Engineer: How does a binder grip a site where greasy side chains and open backbone hydrogen-bonding groups lie among charged residues? The target is a bacterial dipeptidyl-peptidase SH3 domain-containing protein from Alphaproteobacteria, possibly just one domain of it.

Target sequence: MSADLLPADLTANLTRRDFPLAHPSEVFDPLRRPVRGDLAHIRCAGRIFVPHYAVPMPHRVIAGGAALLRSLRRDAEVLTDLAPGDVFNVLDIAGGWAWGQVGDDGLVGYVPMTALEAA

Starting minibinder, 84 residues: QGPRRVPLLPKRGERELKRLARRIVELAKKGKGSEELKKLIREFKKKIKEEAKKDPKYDAELVEAILDIEDPKRMVDFLRFMLQ

This is the structural model for those sequences.
Amino acid sequence: MSADLLPADLTANLTRRDFPLAHPSEVFDPLRRPVRGDLAHIRCAGRIFVPHYAVPMPHRVIAGGAALLRSLRRDAEVLTDLAPGDVFNVLDIAGGWAWGQVGDDGLVGYVPMTALEAA
Amino acid sequence: QGPRRVPLLPKRGERELKRLARRIVELAKKGKGSEELKKLIREFKKKIKEEAKKDPKYDAELVEAILDIEDPKRMVDFLRFMLQ
């Protein structure tokens, strides 16, 4: 199940709230939504219910840049190319890959840990 | 080494918090006792606040987000999720 996209019925159930969203683009752009299965960015607390929340670890893209991938599938779409010095907020690390968000409200996806340094 | 993960429900106090949650969800299913429902929700919020003071595994932002749920329907939805 893709962590970047929720089924419409799950999204409707998870976003039924009285409060406005802190980042409205997250509702209308699933590519900027920092939710993956049972893990979400800690700022989603109270708006999106998951068993675990991640506290972002700021990183910067190293020399050479990096492709931001939508998923870890073999033929995954490249969402954009990140430039050296771009901030990537890491939310999870597994298998040499970082899952995270560009800046505070940018695209969400995967970058190799070897292309990142701690900010 | 990696990003810190904050569980929605840490182990300390888990049993008591879930017991309160089950009572709240069950009362909501019966569709009665809105004053009783509000009282139990206040007990749940008091308990999680007390546990958070004792145990740093309770994340302050997450606890505050839970305490800020004022709509009883939203609280019941949260508690149903927490009990899964």

Analyst: Every structure and binding outcome here is computed, with nothing measured. The binder's R4, V6 and L8 pair their backbones with target V55, Y53 and P51, while its third and fourth helices cover the surface around target A45 and F49. Each variant is compared with the incumbent, the best design so far.

Engineer: Take R to L at position 5 and R to E at position 74. R5, in the strand, touches target L39 and salt-bridges D92, near R36. R74, in the fourth helix, hydrogen-bonds to target G46's backbone. Gain or loss?

Analyst: A predicted loss, with no reliable bound arrangement. Leucine cannot form the salt bridge, which may matter, but either swap could be responsible.

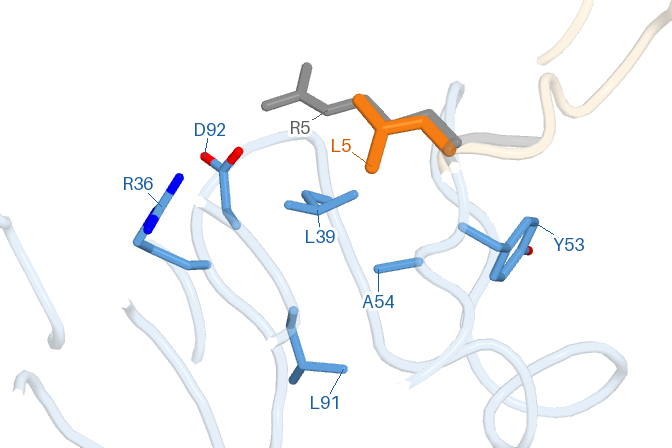
R to L at position 5, with the old side chain gray, the new one orange, and target residues including R36, L39 and D92 blue. Throughout, dashed lines are the polar contacts of just the one model drawn; the text goes by what most predictions agree on, which may be fewer bonds.

Engineer: Rate P to V at position 3 with L to F at position 62. P3, in the opening loop, nestles against target M57, V90, L91, D92 and I93. L62, in the third helix, meets target Y53.

Analyst: Very harmful, the prediction suggests. The binder's placement is uncertain, so contacts cannot explain it. Valine lacks proline's rigid ring, and phenylalanine might crowd target Y53.

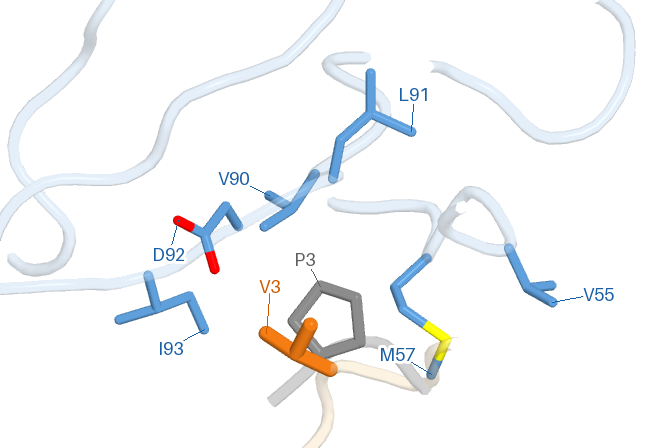
P to V at position 3, beside target M57 and V90 through I93.

Engineer: Suppose we have P to Y at position 3 and R to K at position 5, changing that nestled proline and target D92's salt-bridge partner. A poorer binder?

Analyst: Yes, predicted poorer, again without a trustworthy placement. Lysine keeps the charge, so tyrosine's bulk is a plausible cause, though lysine's shorter reach could also count.

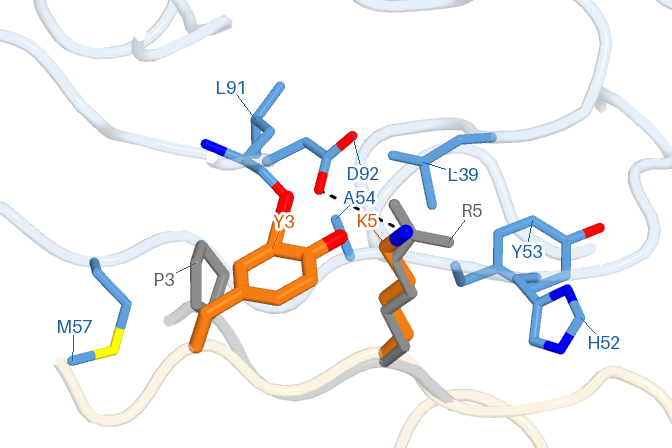
P to Y at position 3 and R to K at position 5, with target L39, M57 and D92.

Engineer: Would I to Y at position 48 with E to I at position 61 be a gain or a loss? I48, in the second helix, has no lasting target contact. E61, in the third, grazes target I42.

Analyst: A large predicted gain, and both swaps enter the incumbent. The binder shifts, I61 and L62 settle against target I42, and D59 reaches target V55. Covering that hydrophobic surface may help. Y48 has no lasting contact but could act through the fold, so neither swap earns sole credit.

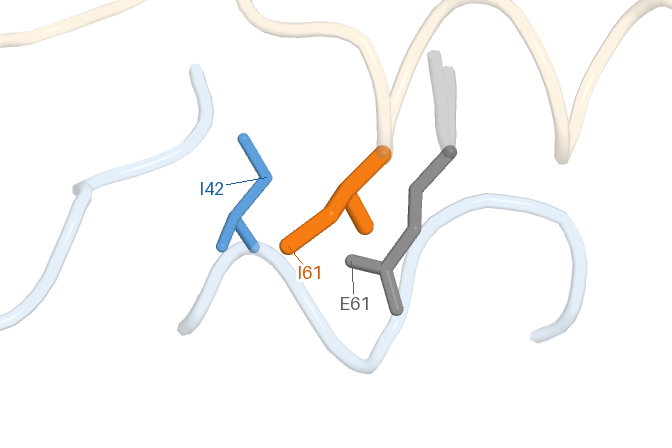
E to I at position 61, beside target I42.

Engineer: Rate L to K at position 8 with D to A at position 59, both in loops. L8 rests against target P51 and Y53, and D59 against target I42 and V55.

Analyst: Strongly harmful, by prediction. K8 keeps its backbone bond and contact with target P51 but leaves Y53, and A59 only brushes target T11 and I42. The shifted binder gains a salt bridge to target D38, yet R4 loses its packing against target V55, and L62 leaves target I42. Poorer hydrophobic coverage is a likely cost.

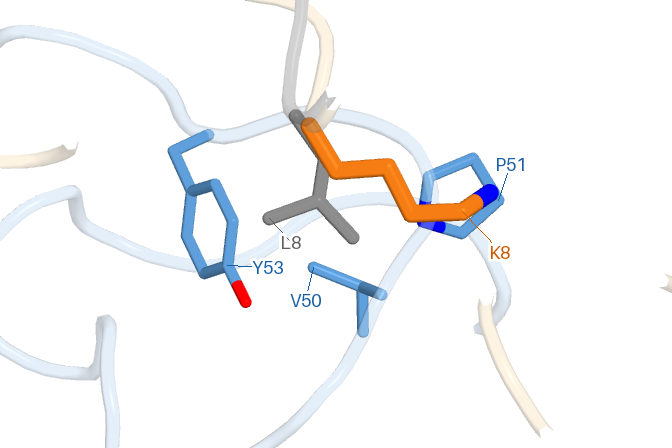
L to K at position 8, with target V50, P51 and Y53 and the old binder overlaid on the new pose.

Engineer: Suppose we have A to E at position 28 and S to T at position 34, in the first and second helices, where neither holds a target contact. Does binding suffer?

Analyst: No, it is predicted to be about as good, and the incumbent stays. Neither new residue engages the target. D59 slips off target V55 and L62 off target I42, so those contacts seem dispensable.

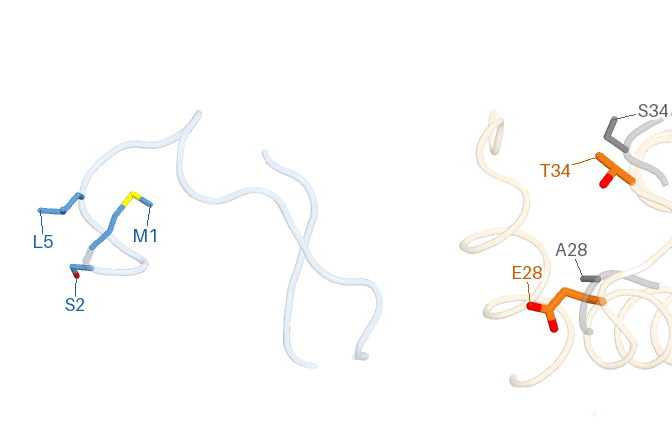
A to E at position 28 and S to T at position 34, with target M1, S2 and L5.

Engineer: Consider D to S at position 59 and V to I at position 76. D59 lies against target I42 and V55, while V76, in the fourth helix, has no regular target partner. Gain or loss?

Analyst: A computed gain, so both carry forward. S59 only skims target I42, and I76 finds no partner. As the binder moves, L8 picks up target V50 and L62 leaves target I42. These contacts offer no clear explanation.

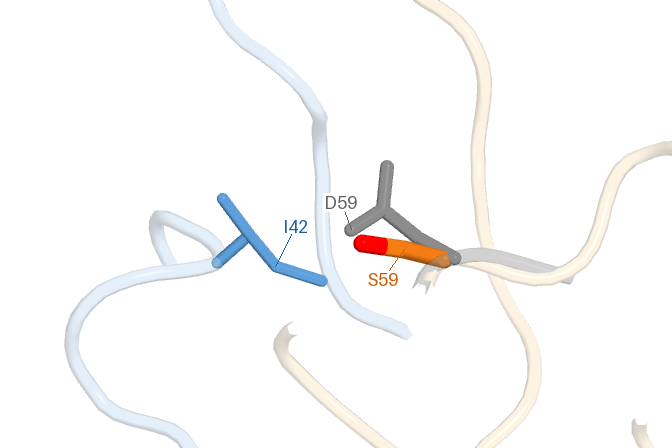
D to S at position 59, near target I42, with the old binder overlaid on the new pose.

Engineer: How do you rate I to K at position 61 with A to E at position 65? These third-helix residues cover target I42 and A45, respectively.

Analyst: Very harmful to predicted binding. K61 trades target I42 for R43, E65 stays on target A45, and L8 loses target V50. Two long, charged side chains may fit this largely nonpolar patch poorly.

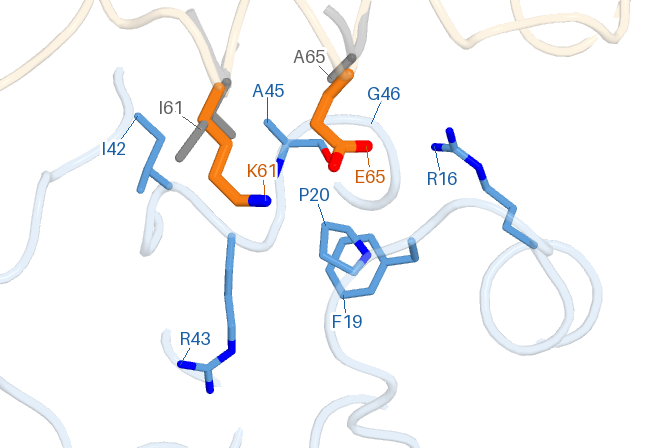
I to K at position 61 and A to E at position 65, with target I42, R43 and A45.

Engineer: Suppose P to V at position 3 comes with I to M at position 66. P3 has its five target partners, and I66, in the third helix, has no steady one. Is the binder poorer?

Analyst: Yes, far poorer in the prediction. V3 keeps target M57, D92 and I93 but loses V90 and L91. M66 grazes target G46, and L8 leaves target V50. Both variants with V3 fare badly, suggesting that proline's shape matters, though neither isolates it.

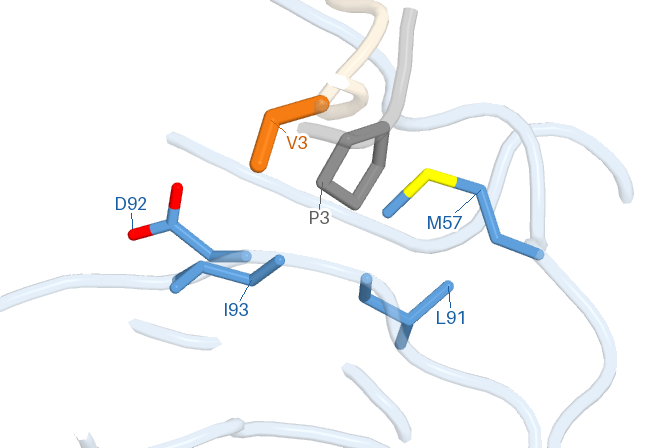
P to V at position 3, with target M57, L91, D92 and I93 and the old binder overlaid on the new pose.

Engineer: Is V to I at position 6 with F to E at position 81 a gain or a loss? V6, in the strand, touches target I42. F81, in the fourth helix, covers target F49, V50 and P51.

Analyst: A modelled loss. I6 keeps the backbone bond to target Y53 but exchanges target I42 for V55, and E81 loses target P51. Putting a carboxylate against hydrophobic surface probably contributes.

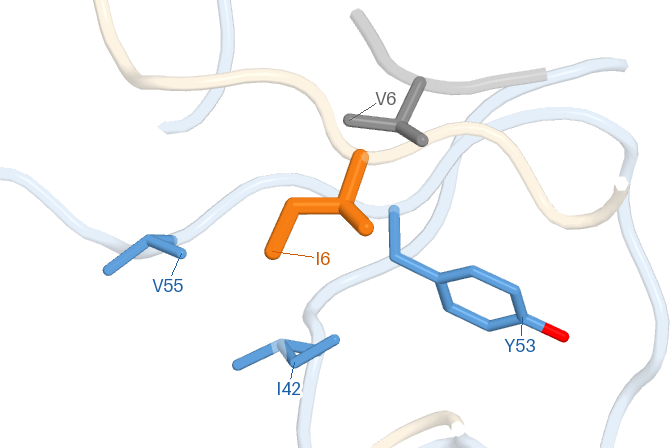
V to I at position 6, among target I42, Y53 and V55.

Engineer: Rate I to T at position 61 with F to W at position 81, replacing the isoleucine on target I42 and the ring over target F49, V50 and P51.

Analyst: Most likely harmful, as computed. W81 keeps those partners, adds target R17, D18 and F19, and hydrogen-bonds to the backbone of target R16 and D18. But T61 leaves target I42, and in the shifted complex L8 loses target Y53 and R74 its hydrogen bond. The added contacts apparently fail to repay those lost.

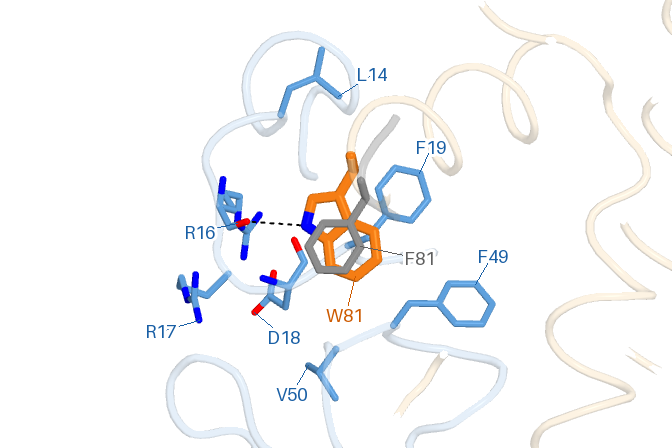
F to W at position 81, with target R16 through F19, F49 and V50 and the old binder overlaid on the new pose.

Engineer: Suppose we have I to H at position 61 and D to Y at position 68. I61 covers target I42, while D68, on the same helix, has no stable contact. Would binding weaken?

Analyst: No, it is expected to stay about level, leaving the incumbent in place. H61 touches target I42 and hydrogen-bonds to its backbone, Y68 stays unengaged, and L8 loses target V50. Histidine seems an adequate cover for target I42.

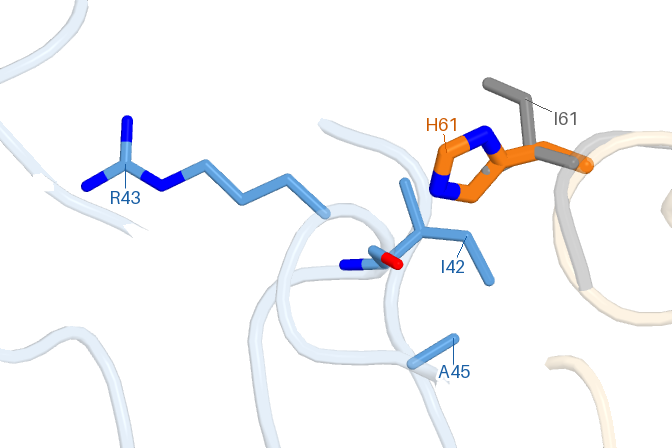
I to H at position 61, with target I42, R43 and A45 and the old binder overlaid on the new pose.

Engineer: What about E to K at position 35 with I to E at position 61? E35, in the second helix, lacks a steady contact, and I61 meets target I42. Gain or loss?

Analyst: Neither, by prediction, so the incumbent stands. K35 finds no partner and L8 loses target V50, but E61 now lies properly against target I42. Restoring glutamate at little apparent cost cautions against crediting the earlier gain to isoleucine alone.

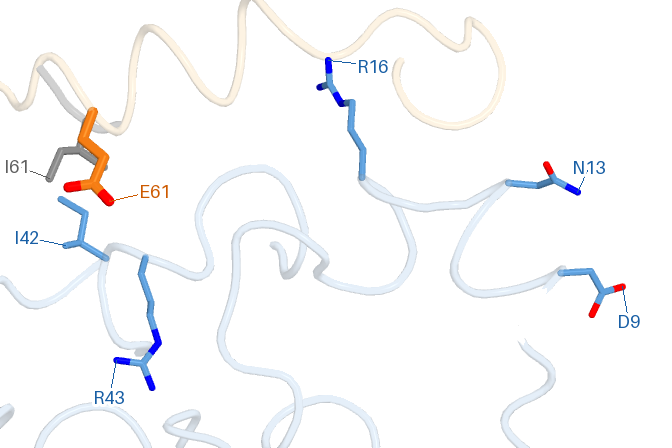
I to E at position 61, with target R16, I42 and R43.

Engineer: Rate P to E at position 3 with D to E at position 68. P3 sits against target M57 and V90 through I93, while D68 is unengaged.

Analyst: Harmful, the prediction indicates. E3 hydrogen-bonds to target I93's backbone but gives up most of proline's packing and brings its charge beside target D92. E68 has no lasting contact, and L8 loses target V50. Repulsion and lost packing are plausible causes.

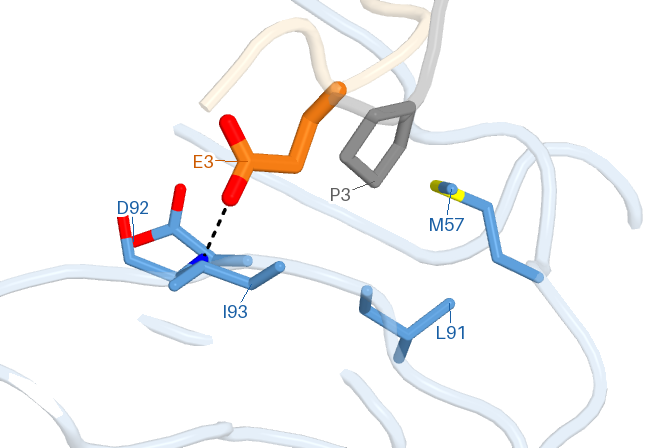
P to E at position 3, with target M57, D92 and I93 and the old binder overlaid on the new pose.

Engineer: Suppose we have K to V at position 57 and R to L at position 74. K57, in a loop, has no regular target partner, and R74 bonds to target G46's backbone. A poorer binder?

Analyst: No, a better one by prediction, and both swaps join the incumbent. L74 exchanges that bond for contact with target F49, V57 stays unengaged, and L8 loses target V50. Leucine plausibly suits the aromatic ring, although V57 could help indirectly.

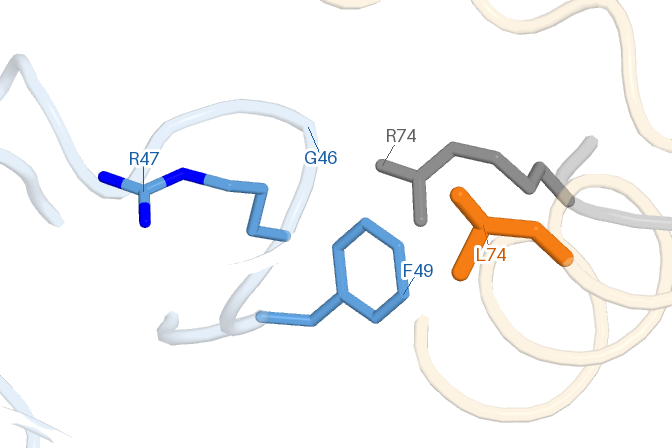
R to L at position 74, with target G46, R47 and F49.

Engineer: Would S to E at position 59 with A to P at position 65 be a gain or a loss? S59 skims target I42, and A65 rests on target A45.

Analyst: A large predicted loss. E59 holds no contact, while P65 touches target A45 and G46 in a shifted complex. Proline lacks a backbone amide hydrogen and may distort the third helix.

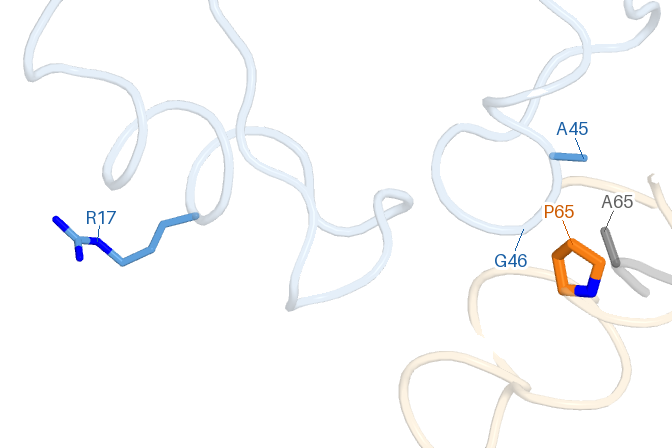
A to P at position 65, with target R17, A45 and G46.

Engineer: Rate S to N at position 59 with A to E at position 65, at those same spots by target I42 and A45.

Analyst: Most likely harmful, as modelled. N59 meets target I42, E65 keeps target A45, and the binder's I69 gains target G46. The contacts do not explain the loss, though partly burying glutamate could be costly.

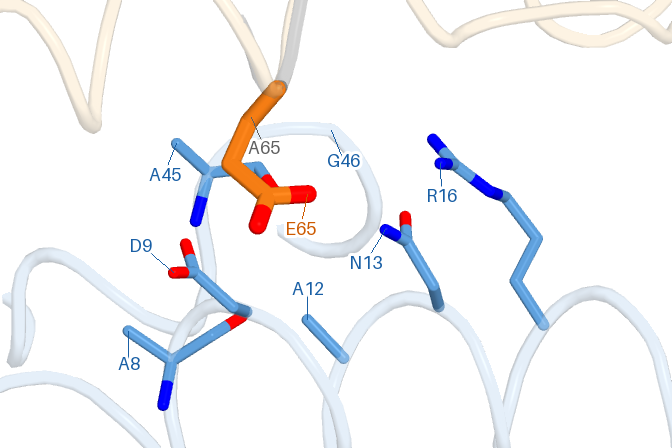
A to E at position 65, with target R16, A45 and G46 and the old binder overlaid on the new pose.

Engineer: Suppose we have A to R at position 65 and F to P at position 81, changing the residues over target A45 and over target F49, V50 and P51. Is binding poorer?

Analyst: Yes, predicted to be far poorer. R65 bonds to target A45's backbone and touches G46, but P81 scarcely reaches target F49, and I61 leaves target I42. Losing the aromatic cover and crowding position 65 could both contribute.

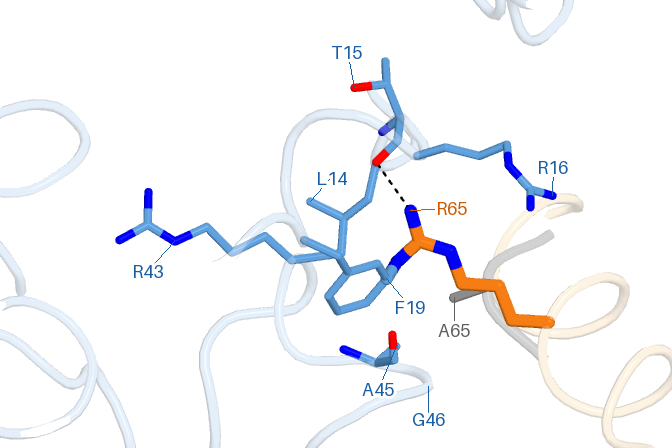
A to R at position 65, with target R43, A45 and G46.

Engineer: Which design is best overall?

Analyst: The incumbent carrying Y48, V57, S59, I61, L74 and I76. It is predicted to bind far better than the start, with a confidently modelled interface.

Its sequence: QGPRRVPLLPKRGERELKRLARRIVELAKKGKGSEELKKLIREFKKKYKEEAKKDPVYSAILVEAILDIEDPKLMIDFLRFMLQ

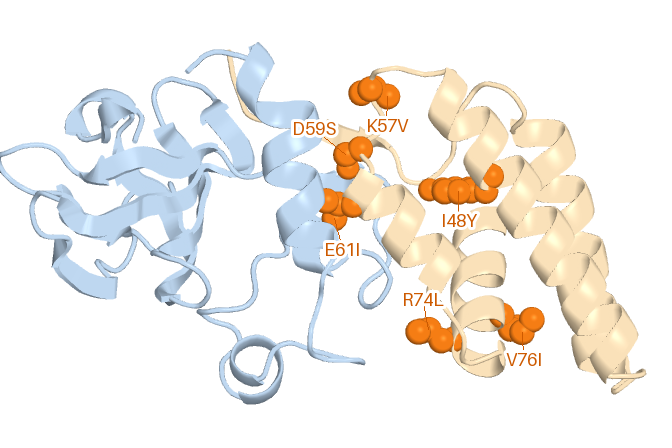
The final complex, with the target pale blue, the binder pale orange and side chains that differ from the start as orange spheres.

Engineer: What does this target want from a binder?

Analyst: The predictions favor an extended segment whose positions 4, 6 and 8 pair with the target's backbone. Along it, they favor proline at 3 against target M57 and V90 through I93, arginine at 5 by target D92, valine at 6 on target I42, and leucine at 8 on target P51 and Y53.

On the helices, they favor a residue at 61 that covers target I42, whether isoleucine, histidine or glutamate, with leucine at 62 on target Y53 and a small alanine at 65 on target A45. The binder's hydrophobic I69, L74, F78 and F81 surround target F49.

They disfavor replacing P3 or F81, putting a charge at 8, and putting proline or long charged side chains at 65. Because the swaps come in pairs, each single-position preference remains an inference.